The target is a diguanylate cyclase from Gammaproteobacteria, possibly a single domain of the enzyme. The site combines its N-terminal stretch, a strand surface including Leu51, Ser53 and Leu63, and a helix bearing Ile113, Trp116 and Phe117.

Target sequence: MQYVTTPPLSLIAIDLDHFKAINDQYNHQVGDAVLKEFVHLVQKLLRPSDLLSRTGGEEFAVLLPDTDLEEAGQIAERLRQRLEHCVLAVERQQIRVTISLGVAQYHHPNETIKDWFNSADTLLYRAKRNGRNRVEVEPH

The binder is a nanobody, numbered sequentially rather than by an antibody scheme.

Starting sequence: QVQLVESGGALVQPGGSLRLSCAASGFTDGILLIRWYRQAPGKEREWVAGMIPIFDSTSYEDSVKGRFTISRDDARNTVYLQMNSLKPEDTAVYYCNVFSNLEYWGQGTQVTVSS

Backbone model:
């Protein structure tokens, strides 16, 4: 026999700010190393049960089980702040990079997974248009 | 109807291997998140492993890293947990957990590691 629950579930969509400029200024090898260091830093800040995924070239998503919107927003801001205050030592370079983040909670039963992902992406886009290096959280 | 059916639990000696299966059917929305949990007698249920199929991302609890592998066979709608180098502390009921439109739990399969 099986059963069903509806615990909170949140998503953080992430882009590295000006990542193309890093590849242009240095090379793709440096850019790849920046992505690797970014992943290591984020994974240290997440619980093992949270899932970080690369969704594009410089795009990432974090799935946060058992996490409501307020908690997810706090996690996103902690990630943003840690990156902002960090210097990445990669390939004998010292590189600063920031991230933009969009945060959305999955809303049962009126939202599809696709709509939920699209909401986080729209908020991420807003963060980028509003100056980058910022978190946008869906309104209540 | 959504159904999750676990199988493959058995009694095995320390150092042995098992592969657990979770047959998933009846999902009309895509499967977003697949997880394995376990619960030892007298303990709270604990997360063991997870994956996001569309991104092919996996993660593992520290005590099982390098020994356990979560995977999926899309053609058979089946999720697996390959468990190698089994230890007595791995003894537990193992639960399949799937998030699609809701969070669904299987009924569990017993794994016992003992000489």
């Amino acid at each position: 026999m099986q059963y069903v629950t509806t615990p909170p579930l949140s998503l953080i969509a992430i882009d590295l700010d000006h990542f193309k400029a890093i590849n242009d200024q240095y090379n793709h090898q440096v850019g790849d190393a920046v992505l690797k260091e970014f992943v290591h830093l984020v994974q240290k800040l997440l619980r093992p049960s949270d899932l970080l995924s690369r969704t594009g070239g410089e795009e990432f998503a974090v799935l946060l089980p058992d996490t409501d919107l307020e908690e997810a927003g706090q996690i996103a801001e902690r990630l943003r702040q840690r990156l902002e205050h960090c210097v990445l030592a990669v390939e004998r370079q010292q590189i600063r990079v920031t991230i933009s983040l969009g945060v959305a909670q999955y809303h049962h039963p009126n939202e599809t997974i696709k709509d939920w992902f699209n909401s986080a992406d729209t908020l991420l886009y807003r963060a980028k248009r509003n100056g980058r290096n910022r978190v946008e959280v869906e309104p209540h | 109807q959504v159904q999750l059916v676990e199988s493959g639990g058995a009694l095995v000696q320390p150092g042995g291997s098992l592969r657990l299966s979770c047959a998933a059917s009846g999902f009309t929305d895509g499967i977003l998140l697949i997880r394995w949990y376990r619960q030892a007698p007298g303990k709270e249920r604990e997360w063991v492993a997870g994956m996001i199929p569309i991104f092919d991302s996996t993660s593992y609890e520290d005590s099982v890293k390098g020994r356990f592998t979560i995977s999926r066979d899309d053609a058979r709608n089946t999720v697996y947990l390959q468990m190698n180098s089994l230890k007595p502390e791995d003894t537990a009921v193992y639960y399949c957990n799937v998030f699609s439109n809701l969070e669904y739990w299987g009924q569990g399969t017993q794994v016992t590691v003992s000489s």

All structures and outcomes here are computed, and none has been confirmed by experiment. Each variant makes replacements in the binder and is compared with the incumbent, the best design so far.

## Variant 1: Asn101Val

Asn101 in CDR3 forms a backbone hydrogen bond with the target's His108. Should we expect Asn101Val to improve the binder?

No, expect a large decline, with no reliable pose predicted. Valine has the same backbone groups, so the contact alone does not explain this; its branched side chain may distort the loop.

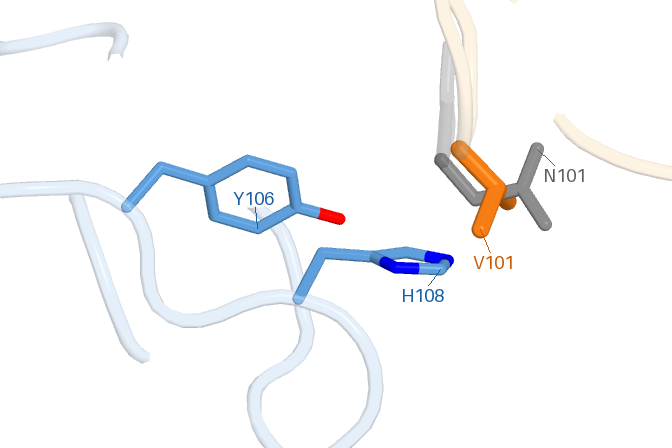
Asn101Val near the target's Tyr106 and His108, with the old side chain gray, the new one orange and target residues blue. In every panel, a dashed line is a polar contact in that particular model; only those that persist from model to model count as bonds in the text.

## Variant 2: Ile54Lys

Ile54 in CDR2 rests against the target's Phe117. Does Ile54Lys exceed, match or fall short of the incumbent's predicted binding?

It exceeds it, and Lys54 is carried forward. The lysine makes no persistent target contact, while the target's Gln2 gains packing from binder Leu4 and loses a hydrogen bond with binder Val2. These changes do not clearly explain the gain.

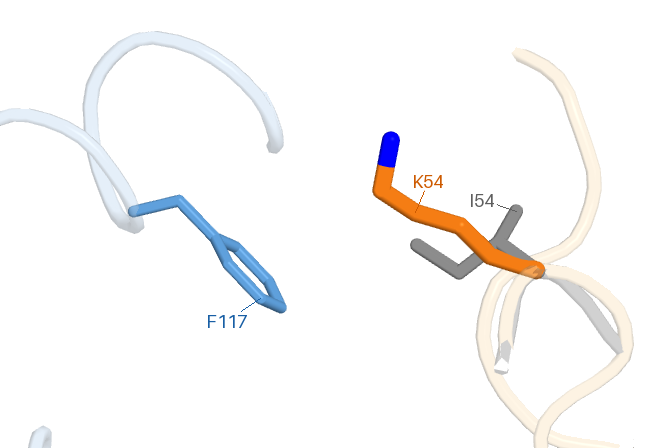
Ile54Lys beside the target's Phe117.

## Variant 3: Tyr104Gly

Tyr104 in CDR3 lies against the target's Val4. Is the Tyr104Gly version predicted to be a better binder?

No, it is predicted to be far poorer, and cannot be placed confidently on the target. Glycine removes the ring and frees the backbone, probably costing both packing and loop order.

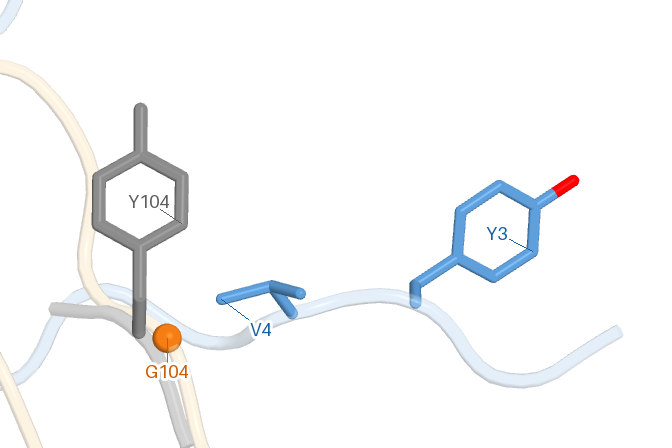
Tyr104Gly beside the target's Tyr3 and Val4.

## Variant 4: Leu32Thr

Leu32 in CDR1 packs against the target's Leu63, Ile113, Trp116 and Phe117. Does Leu32Thr enhance modelled binding?

No, it reduces it. Threonine only grazes Ile113 and Trp116; binder Lys54 reaches Phe117, and binder Leu4 stops packing on Gln2. A hydroxyl group probably suits this greasy patch poorly.

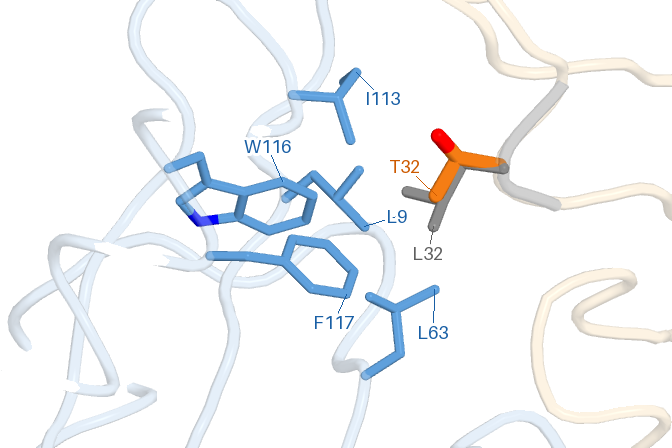
Leu32Thr among the target's Leu63, Ile113, Trp116 and Phe117.

## Variant 5: Ser59Trp and Phe99Ile

Ser59 in CDR2 hydrogen-bonds to the backbone of the target's Pro48 and touches Leu51. Phe99 in CDR3 contacts the target's Leu9, Tyr106 and His108. With Ser59Trp and Phe99Ile, would predicted binding get stronger?

No, it would weaken sharply, leaving no dependable pose. Tryptophan may crowd the serine's space and isoleucine may underfill the ring's, but their effects cannot be separated.

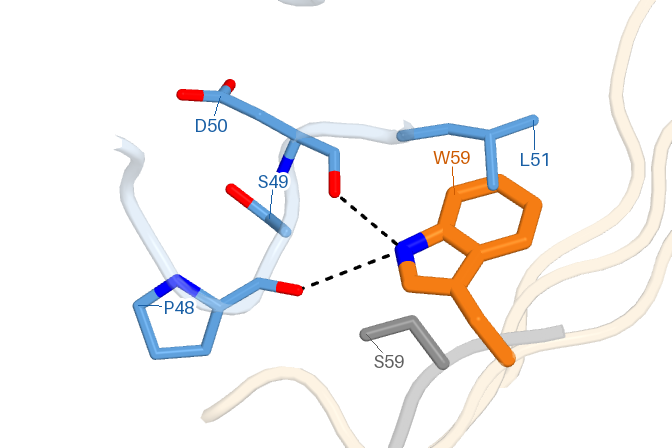
Ser59Trp beside the target's Pro48, Ser49, Asp50 and Leu51.

## Variant 6: Phe55Met

Phe55 in CDR2 covers the target's Ser53, Thr55 and Phe117. If we introduce Phe55Met, should we expect improvement?

No, expect a decline. Methionine still packs on Ser53 and Phe117 and adds a backbone hydrogen bond to Ser53, but loses Thr55. Binder Ser57 shifts its hydrogen bond from Ser53 to the target's Leu52 backbone. A flexible chain probably covers this surface less well than a ring.

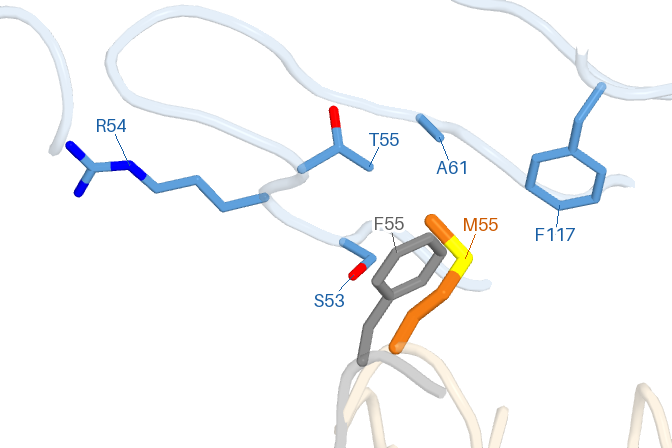
Phe55Met near the target's Ser53, Thr55 and Phe117.

## Variant 7: Phe55Trp

Phe55Trp replaces the same ring that covers the target's Ser53, Thr55 and Phe117. Does its predicted binding exceed, match or fall short of the incumbent's?

It exceeds it, and Trp55 joins Lys54 in the incumbent. Tryptophan keeps all these partners and adds the target's Ala61, while binder Lys54 settles against Phe117. The broader ring probably fills space that phenylalanine leaves open.

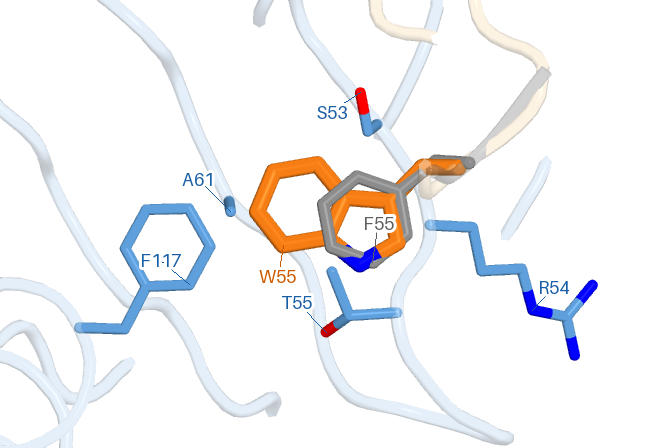
Phe55Trp near the target's Ser53, Thr55, Ala61 and Phe117.

## Variant 8: Leu32Met and Ser59Gln

Leu32 occupies the target's hydrophobic patch around Trp116, and Ser59 bonds to its Pro48 backbone. Do Leu32Met and Ser59Gln make a better predicted binder?

No, a poorer one. Methionine keeps leucine's partners, and glutamine bonds to the backbones of Pro48 and Asp50 but no longer packs on Leu51. Binder Leu33 picks up Leu51, and binder Ser57 stops packing on Ser53. Ordering longer, flexible side chains may carry a cost, though neither replacement can be blamed individually.

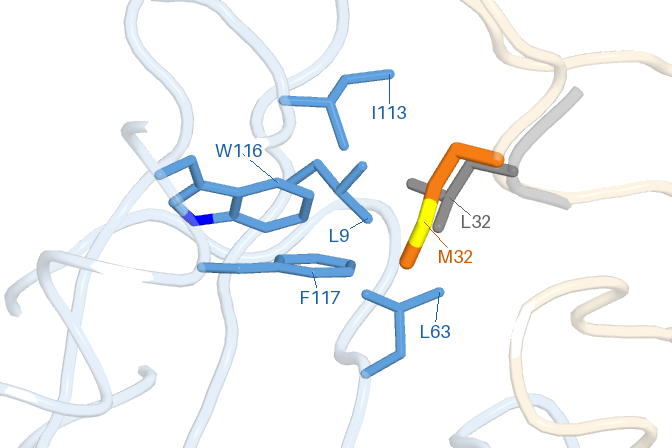
Leu32Met among the target's Leu63, Ile113, Trp116 and Phe117.

## Variant 9: Gly30Glu

Gly30 in CDR1 has no lasting contact with the target. Does Gly30Glu enhance predicted binding?

No, it is essentially unaltered, and the incumbent stays. Glutamate finds no steady partner either, so its charge probably faces solvent.

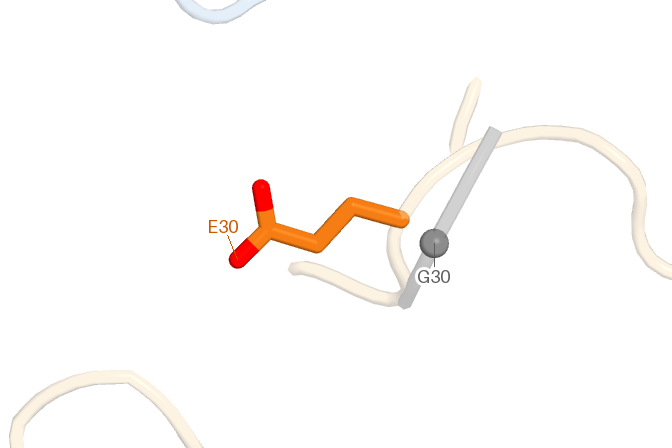
Gly30Glu, with no target residue close enough to draw.

## Variant 10: Leu32Phe

Leu32 sits against the target's Leu63, Ile113, Trp116 and Phe117. If the binder carried Leu32Phe, would modelled binding strengthen?

No, it would weaken. Phenylalanine reaches the same residues, but binder Lys54 loses Phe117, and binder Ser57 loses its hydrogen bond and packing with Ser53. The larger ring may push CDR2 away from the target.

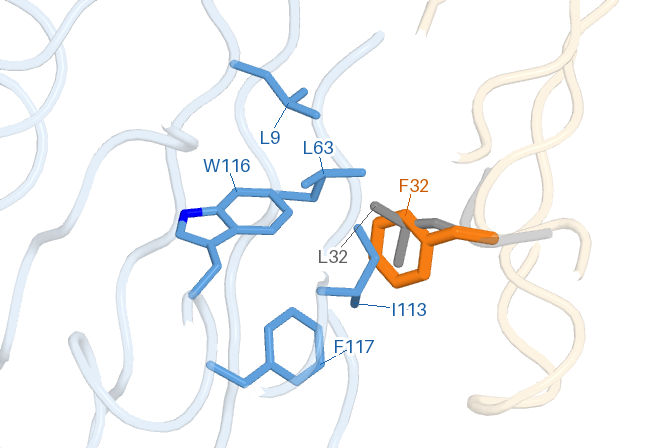
Leu32Phe among the target's Leu63, Ile113, Trp116 and Phe117.

## Variant 11: Leu32Val and Ile52Val

Leu32 shares the target's Leu63 with Ile52 of CDR2, which also touches the target's Leu51. Should we expect Leu32Val with Ile52Val to improve the binder?

Yes, improvement is expected, and both valines are kept. Val32 gives up Phe117 but holds Leu63, Ile113 and Trp116, while Val52 keeps its partners. Binder Leu33 moves from Leu63 to Leu51, and binder Asn101 now packs on His108. Smaller nonpolar side chains may let the surfaces settle closer, but the credit belongs to the pair.

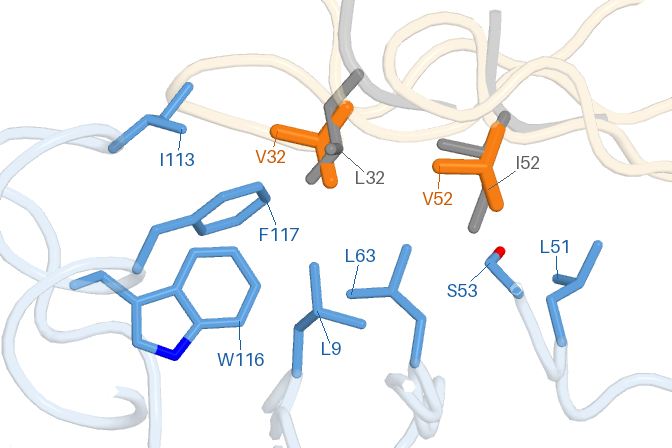
Leu32Val and Ile52Val near the target's Leu51, Leu63, Ile113 and Trp116.

## Variant 12: Val32Tyr and Ser100Tyr

Val32 contacts the target's Leu63, Ile113 and Trp116, while Ser100 in CDR3 brushes its Tyr106 and Ile113. Does Val32Tyr with Ser100Tyr exceed, match or fall short of the incumbent's predicted binding?

It falls far short. Tyr32 has no stable contact, and Tyr100 still only brushes the same residues. Binder Val52 loses Leu63, binder Ser57 trades Ser53 for the Leu52 backbone, and binder Asn101 stops packing on His108. Crowding is plausible, from either ring or both.

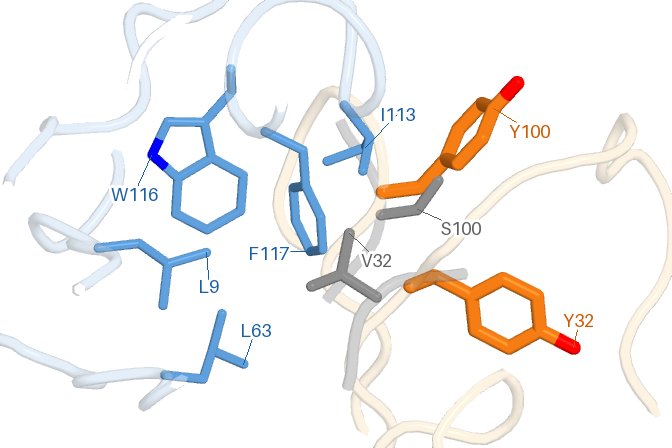
Val32Tyr and Ser100Tyr near the target's Leu63, Ile113, Trp116 and Phe117.

## Variant 13: Tyr104Phe

Tyr104 leans on the target's Val4. Is the Tyr104Phe version a better predicted binder?

No, the two are on par, and tyrosine stays. Phenylalanine also packs on Val4. Together with the glycine result, this suggests that the ring matters and the hydroxyl adds little.

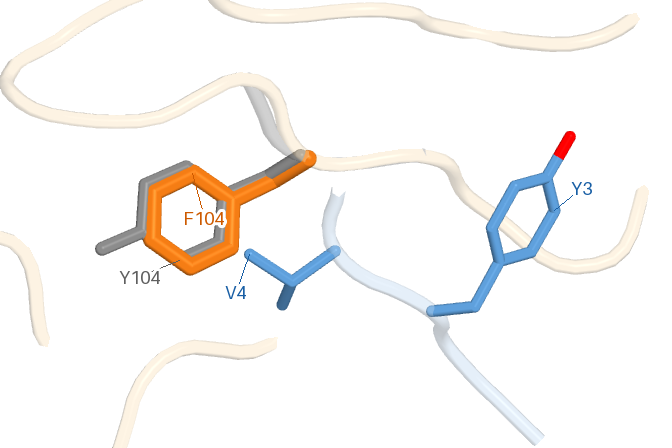
Tyr104Phe beside the target's Tyr3 and Val4.

## Variant 14: Asp29Glu

Asp29 in CDR1 just grazes the target's Ile113. Does Asp29Glu enhance computed binding?

No, it is about the same, and aspartate stays. Glutamate packs on the target's Thr112 and Ile113 and hydrogen-bonds to the Ile113 backbone. These contacts bring no evident benefit, perhaps because stripping water from the carboxylate offsets them.

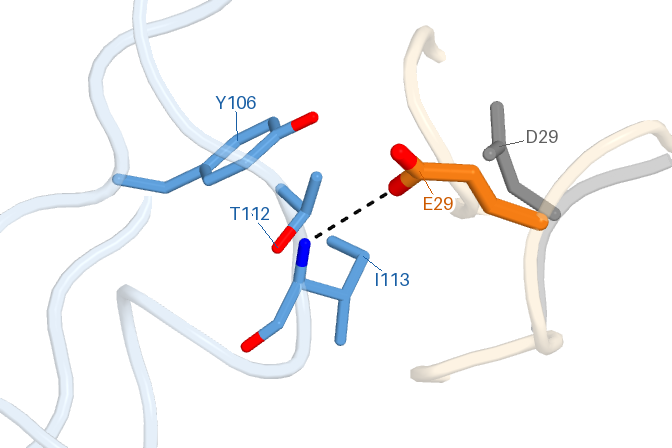
Asp29Glu near the target's Tyr106, Thr112 and Ile113.

## Variant 15: Ser59Leu

Ser59 bonds to the target's Pro48 backbone and touches its Leu51. With Ser59Leu, would predicted binding get stronger?

No, it would weaken greatly. Leucine keeps the Leu51 contact but cannot supply the hydrogen bond. The glutamine variant keeps that bond and also declines, albeit alongside another replacement, so small size may matter as well as polarity.

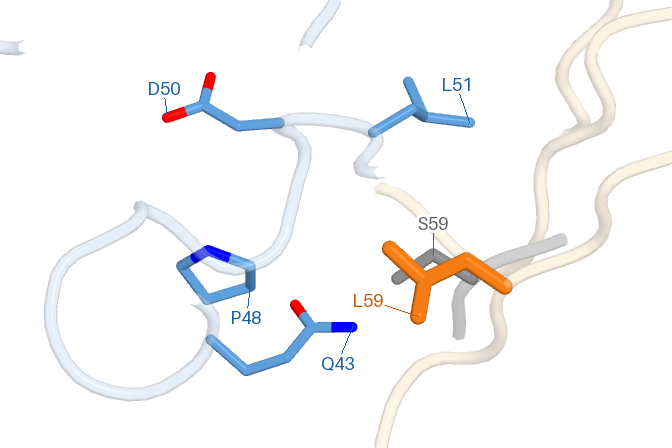
Ser59Leu near the target's Pro48, Asp50 and Leu51.

## What the predictions favor

The best design is variant 11, carrying Leu32Val, Ile52Val, Ile54Lys and Phe55Trp. It is predicted to bind far better than the starting nanobody, with a confidently modelled interface.

Final sequence: QVQLVESGGALVQPGGSLRLSCAASGFTDGIVLIRWYRQAPGKEREWVAGMVPKWDSTSYEDSVKGRFTISRDDARNTVYLQMNSLKPEDTAVYYCNVFSNLEYWGQGTQVTVSS

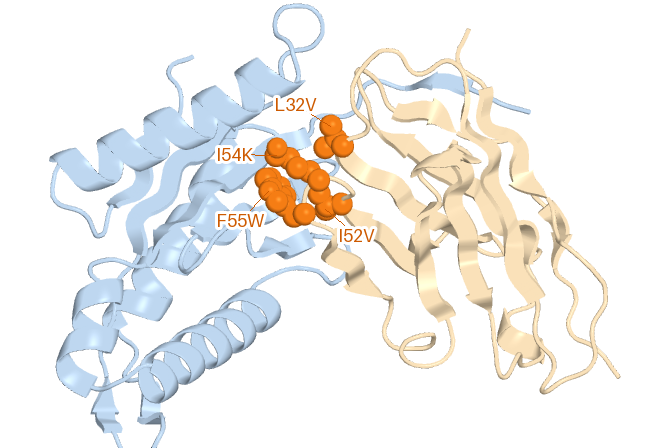
The final complex, with the target pale blue, the binder pale orange and side chains that differ from the start as orange spheres.

The predictions favor compact nonpolar side chains at binder positions 32 and 52, tested as a pair, against the target's patch around Leu63. Binder position 55 does best with a broad aromatic ring over the target's Ser53, Thr55, Ala61 and Phe117. Lysine beats isoleucine at binder position 54, for unclear reasons, and position 59 favors a small hydrogen-bond donor facing the target's Pro48 backbone.

Binder Glu103 and Trp105, never varied, pair with the backbone of the target's N-terminal strand. Nearby, the predictions favor keeping binder Asn101 at the target's His108 and a ring at binder position 104 against the target's Val4.

They argue against polar or aromatic side chains at binder position 32, methionine at 55, bulk at 59, valine at 101 and glycine at 104. Glutamate at 29 or 30 is tolerated but offers no predicted gain.